# Mutating a minibinder against a CpaF/VirB11 family protein

The target was a CpaF/VirB11 family protein from Enterobacterales.

Target sequence: GDMPRFMEKAVEYGKTIFIVGETGSGKTTYMKTLLHSIPRHLRLTTIEDNPEIRFYHHTNYVHLFYPADAGDNAIITPGRLIRANYRMNPDRMLLAEIRGQEAWDALKIVGSGHEGLMTSLHAGSPEECIEGLIDRCYENPDCRNMPFDVLLRKVLKSVDVIVSIDIHGDIRRMSDVYFKP

Starting binder: MTISFGEYKLEVNGGGIDVPPSQLEDALQLLENILEEIPDDDEEDREELEEVIERVREAIKRVKRRQ

A model of the two together, with the target as the first chain:
């Protein structure tokens, strides 16, 4: 079928979208190509460590930038920023990248019924994305004792679309796509 | 408009001059939500953010007076 059109509709309808690939694969660049599919009137928030997301046709947004070297020991961790943003009840939340235990905060938001999370993660395939999300969740103390099968079910329920981005020479390519059954 | 607190930044309306009051109010709400996430015993970071919040409140008052 027409995969780019499908992705545009997924964005329009507020599906939970994970964009995956290696560092330098063009994950953020691909995410930026999807922004035009977000309805223009929606209330948007972003959480980024590198200011790359720009809105040219949307008028209702707030960017939140955290320092690139912030980690689990930062005073305001990425997980705390996700929770603060969630309480604003945005129509869309754009999280530039999930790197650690904030994965659990993101999944809790989606699991509570909120739509429209779009984010990226370093993984080579949709299967590796699911595994990587589980691994990052286990870094969170809230998940330390959670049974694997419970956490797996939460991940699979929460993620609607996983898109793998691969670079072949100078050409960015969608190498695999997962759709929630 | 860019609002800085520590090494963090909050940006509304892509830096445009005439920021609608509603976007400043959203920024204020986000800052207040962030304040609630800072541990109670981190007085220095809480005080810094409270000062920023007050500056945003004053900015909102000024924007509303111009309308």
């Amino acid at each position: 079928g027409d995969m780019p059109r499908f992705m545009e509709k997924a964005v329009e309808y507020g599906k939970t979208i994970f964009i995956v690939g290696e560092t330098g694969s063009g994950k953020t660049t691909y995410m930026k190509t999807l922004l035009h599919s977000i309805p223009r009137h929606l209330r948007l928030t972003t959480i980024e460590d590198n200011p790359e997301i720009r809105f040219y046709h949307h008028t209702n947004y707030v960017h939140l930038f955290y320092p690139a070297d912030a980690g689990d020991n930062a005073i305001i961790t990425p997980g705390r920023l996700i929770r603060a943003n969630y309480r604003m009840n945005p129509d869309r939340m754009l999280l530039a990248e999930i790197r650690g235990q904030e994965a659990w905060d993101a999944l809790k938001i989606v699991g509570s019924g909120h739509e429209g999370l779009m984010t990226s993660l370093h993984a080579g395939s949709p299967e590796e994305c699911i595994e990587g999300l589980i691994d990052r969740c286990y870094e969170n103390p809230d998940c330390r004792n959670m049974p694997f099968d419970v956490l797996l079910r939460k991940v699979l329920k929460s993620v609607d679309v996983i898109v793998s981005i691969d670079i072949h020479g100078d050409i960015r390519r969608m190498s695999d796509v997962y759709f929630k059954p | 408009m860019t609002i800085s607190f520590g090494e963090y930044k909050l940006e509304v309306n892509g830096g445009g001059i005439d920021v609608p009051p509603s976007q400043l109010e959203d920024a204020l709400q986000l800052l207040e939500n962030i304040l609630e996430e800072i541990p109670d015993d981190d007085e220095e970071d809480r005080e810094e953010l409270e000062e920023v919040i007050e500056r945003v409140r004053e900015a909102i008052k000024r924007v509303k007076r111009r309308q």

All structures and binding changes described here were predicted by computer, and none was measured experimentally.

## The paired strands and the target's R43

The first candidate carried binder mutation L10→I and was predicted to bind more tightly, becoming the parent. L10, in the binder's second strand, had rested against target V62, whereas isoleucine only grazed target V62, H63 and L64. The contacts did not explain the gain, though β-branched side chains generally suit strands.

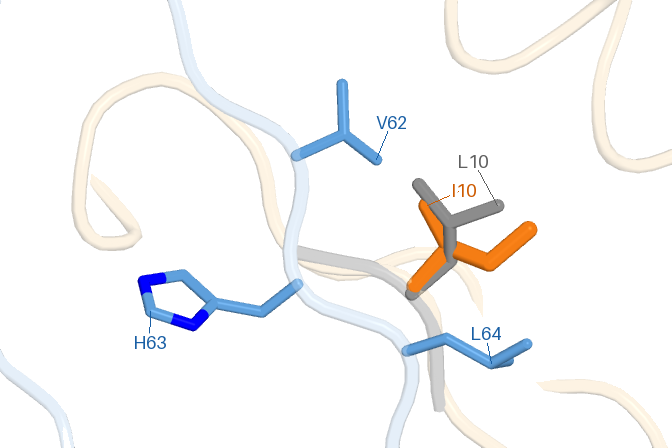
L10→I beside target V62, H63 and L64, with the old side chain gray, the new one orange and target residues blue. The close-ups each come from a single predicted structure, whose polar contacts are dashed; a bond that most other predictions lack is treated as absent in the text.

Y8→E with D26→G sharply reduced predicted binding. In the second strand, Y8 had touched target Y66, P67, I76 and L81 and hydrogen-bonded to the I76 backbone, while glutamate found no lasting partner. In the first helix, glycine gave up D26's salt bridge to target R43. The binder shifted, and either loss could have been responsible.

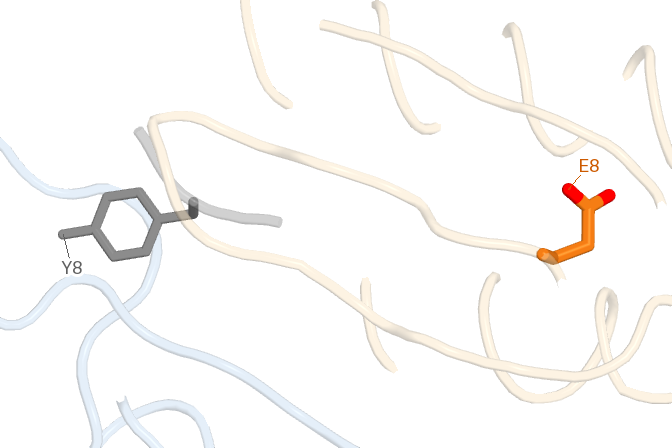
Y8→E, with the old binder laid onto the new pose and no target residue near enough to draw.

I10→D with D26→Y was strongly disfavored by the calculation. The binder could not be placed reliably, so its new contacts were unknown. Charge beside the target's hydrophobic V62 and L64 may have been costly, as may removing the partner of target R43.

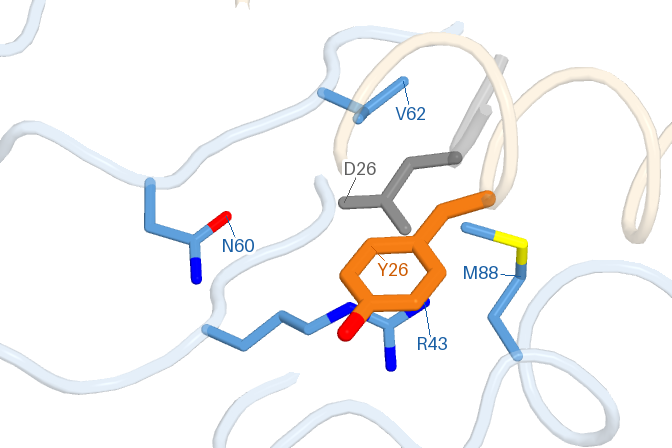
D26→Y laid onto the parent's pose, with target R43, N60, V62 and M88.

For G14→I with D26→F, predicted affinity was far lower. Phenylalanine lay against target R43, V62 and M88 but could not form the salt bridge. Binder loop position 14 lost its backbone hydrogen bond to target Y61, and the binder moved. D26's charge looked useful, although none of these pairs isolated it.

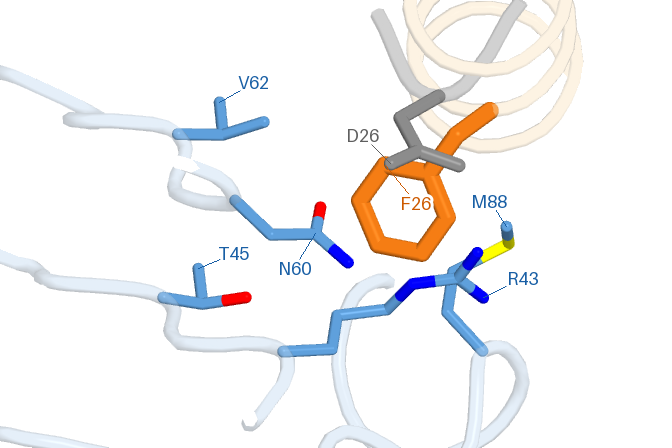
D26→F among target R43, T45, N60, V62 and M88.

Y8→L with Q23→A left predicted binding about the same, and neither was kept. Leucine retained contact with target I76 and L81, suggesting that hydrophobic bulk mattered more there than tyrosine's hydrogen bond. Alanine lost loop residue Q23's bond to the target T59 backbone, but binder N13 gained one, perhaps compensating.

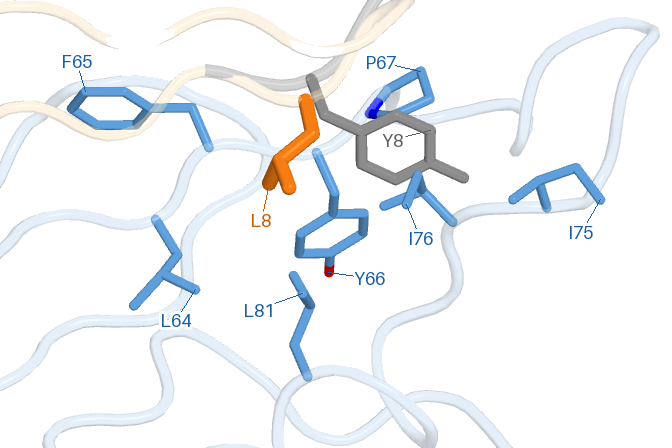
Y8→L with target L64, F65, Y66, P67, I75, I76 and L81.

## The target's F65, neighboring loop and arginine-rich helix

K9→R was predicted to boost binding and joined I10 in the parent. Both residues paired backbones with target F65 and lay against it. Nearby, binder Q23 switched its hydrogen bond from target T59 to N60, while binder N13 engaged target T59 and Y61. Arginine's flat, charged tip may suit an aromatic neighbor better than lysine's does.

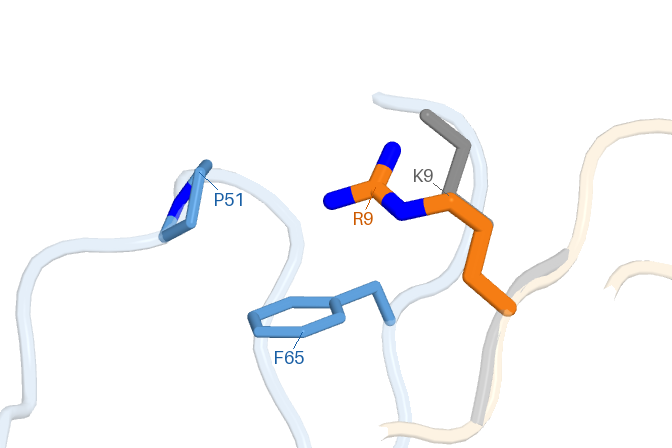
K9→R beside target P51 and F65.

After E36→D in the first helix, predicted affinity was essentially unchanged. The shorter acid still formed a salt bridge with target R87, so either length seemed sufficient. The parent kept E36.

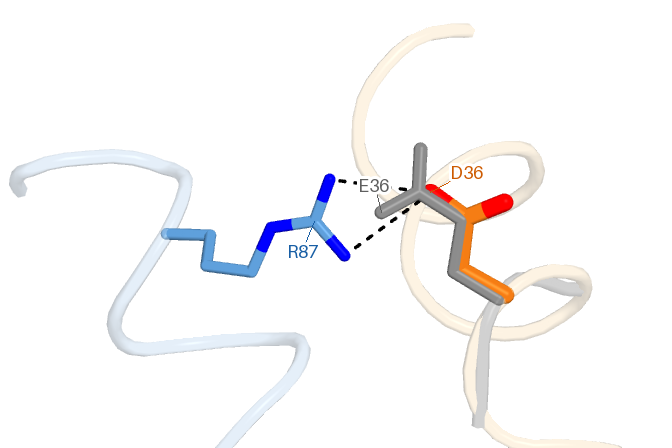
E36→D beside target R87.

The candidate combining I34→S and E37→R was predicted to bind much more weakly. In the parent's first helix, I34 had nestled against target L64, I76 and L81, and E37 had formed salt bridges with target R83 and R87. No dependable complex emerged, plausibly because serine removed hydrophobic contact, arginine faced like charges, or both.

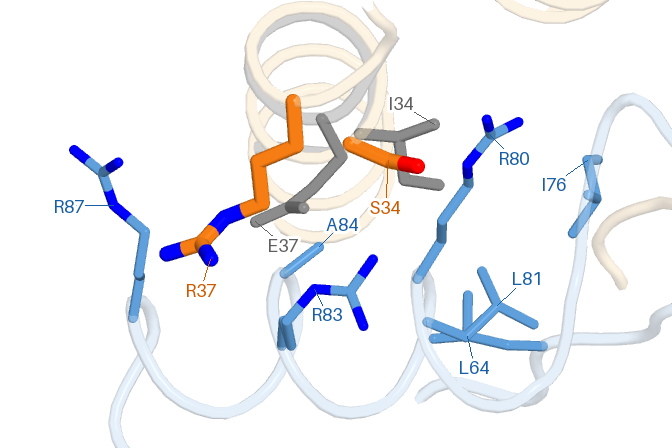
I34→S and E37→R with target L64, I76, R80, L81, R83, A84 and R87.

R9→L was predicted to diminish binding severely. Arginine had lain along target F65, but with leucine the binder's placement was uncertain. Hydrophobicity alone apparently did not satisfy this position.

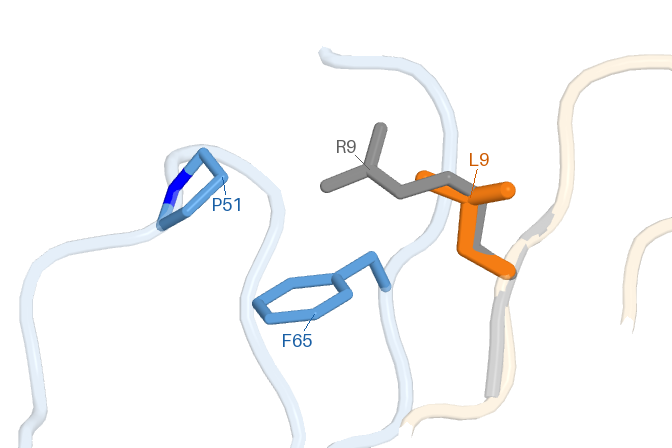
R9→L near target P51 and F65.

With E37→W alone, predicted binding was greatly reduced. Tryptophan could not replace the salt bridges to target R83 and R87, and no trustworthy arrangement was found. Together with the earlier arginine candidate, this suggested that the basic patch needed an acid.

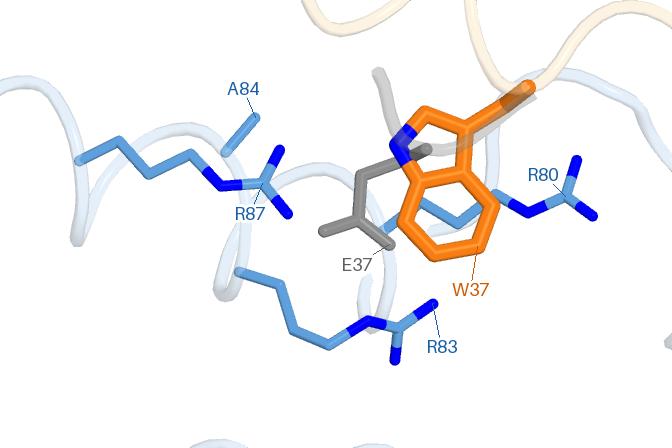
E37→W with target R80, R83, A84 and R87.

Q23→M lowered predicted affinity. Methionine spread against target T59, N60 and Y61 but lost glutamine's hydrogen bond to N60, and binder N13 let go of target T59 and Y61. Alanine had been tolerated in an earlier pair where N13 engaged, so the combined loss may have mattered more than glutamine's bond alone.

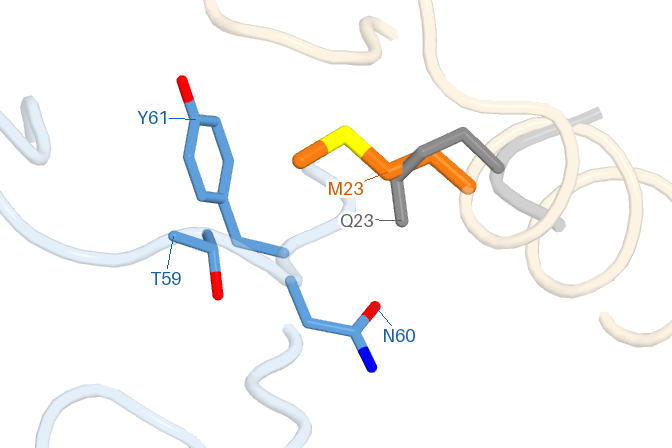
Q23→M beside target T59, N60 and Y61.

The calculation heavily disfavored R9→F. Phenylalanine preserved both the backbone bond and the contact with target F65, so local contacts did not explain the drop. Neighboring binder Y8, however, lost target Y66 and P67 and its bond to the target I76 backbone. The position seemed to prefer a long, positive side chain, and R9 stayed.

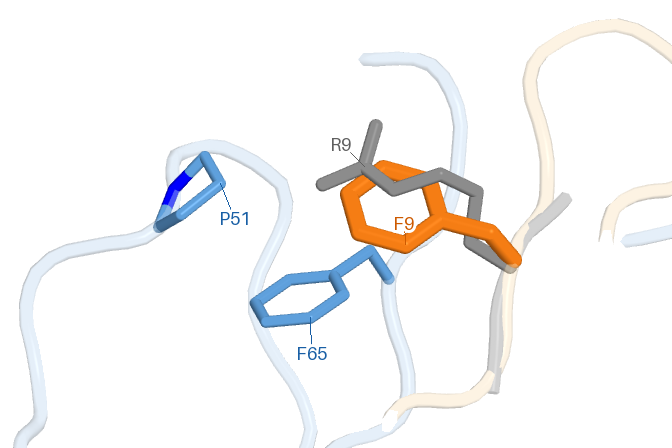
R9→F beside target P51 and F65.

## The target's strand edge and hydrophobic patch

E11→V with L30→I improved predicted binding, and both entered the parent. E11 had paired backbones with target H63 and touched target H63 and F65, whereas valine made no persistent contact. In the first helix, I30 kept leucine's contacts with target L64 and M88 but not A84. The binder settled differently, its E7 leaving target P67 for Y61 and its V12 reaching target I75. The gain may have come from this rearrangement.

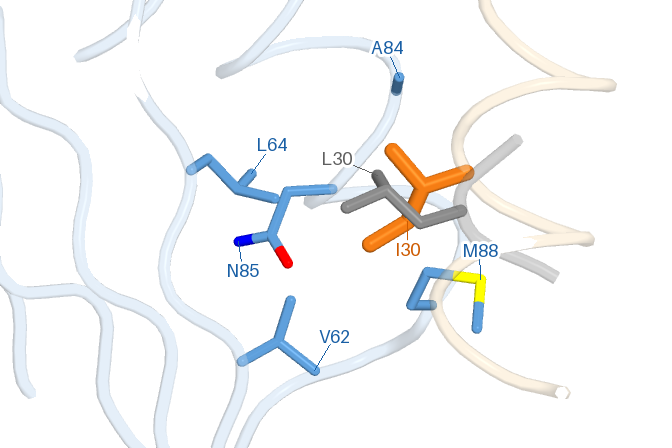
L30→I among target V62, L64, A84, N85 and M88.

The reversal V11→E, with I30 retained, made predicted affinity far lower. Glutamate recovered its backbone bond to target H63, while binder E7 lost target Y61 and binder V12 lost target I75. Valine therefore mattered in this background, perhaps by favoring the new arrangement despite having no stable target contact itself.

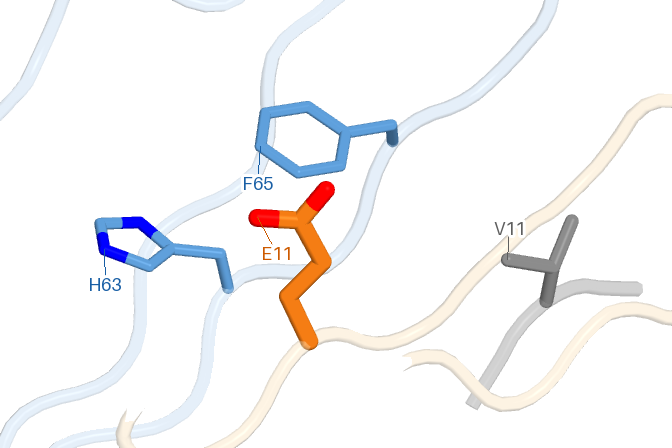
V11→E with target H63 and F65, the old binder laid onto the new pose.

I38→L made no appreciable difference to predicted binding and was not kept. Both side chains at this loop position leaned on target I75, suggesting tolerance of either shape, although binder I34 lost contact with target I76.

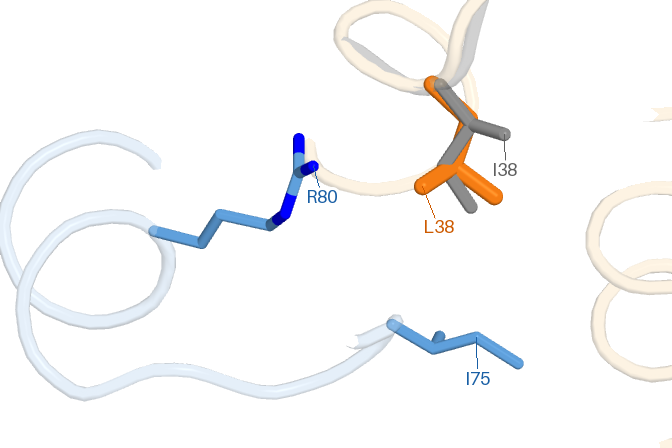
I38→L beside target I75 and R80.

## The whole interface

The best design carried K9→R, L10→I, E11→V and L30→I, and was predicted to bind far more tightly than the start, with a confidently modelled interface.

Final binder: MTISFGEYRIVVNGGGIDVPPSQLEDALQILENILEEIPDDDEEDREELEEVIERVREAIKRVKRRQ

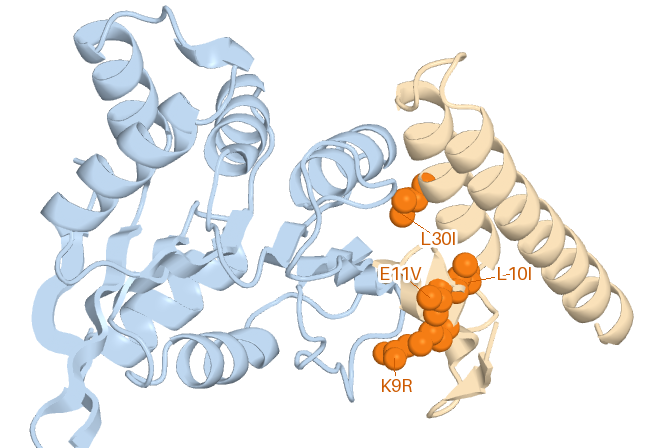
The final complex, with the target pale blue, the binder pale orange and side chains that differ from the start as orange spheres.

The predictions favored a binder strand pairing with target H63 and F65, finally supplied by the third strand's D18 and G16 backbones in place of the second strand's. They also favored hydrophobic binder side chains at 12, 17, 30, 34 and 38 over target L64, I75, I76, A84 and M88. Binder acids met target arginines: D26 with R43, E36 (or aspartate) with R87, and E37 with R80 and R83. Elsewhere on the binder, arginine at 9, isoleucine at 10 and valine at 11 were preferred.

By the same predictions, a binder should avoid leucine or phenylalanine at 9, methionine at 23, loss of the acid at 37, and glutamate at 11 alongside I30. Paired mutations argued, less certainly, against acids at 8 or 10, isoleucine at 14, serine at 34 and replacement of D26.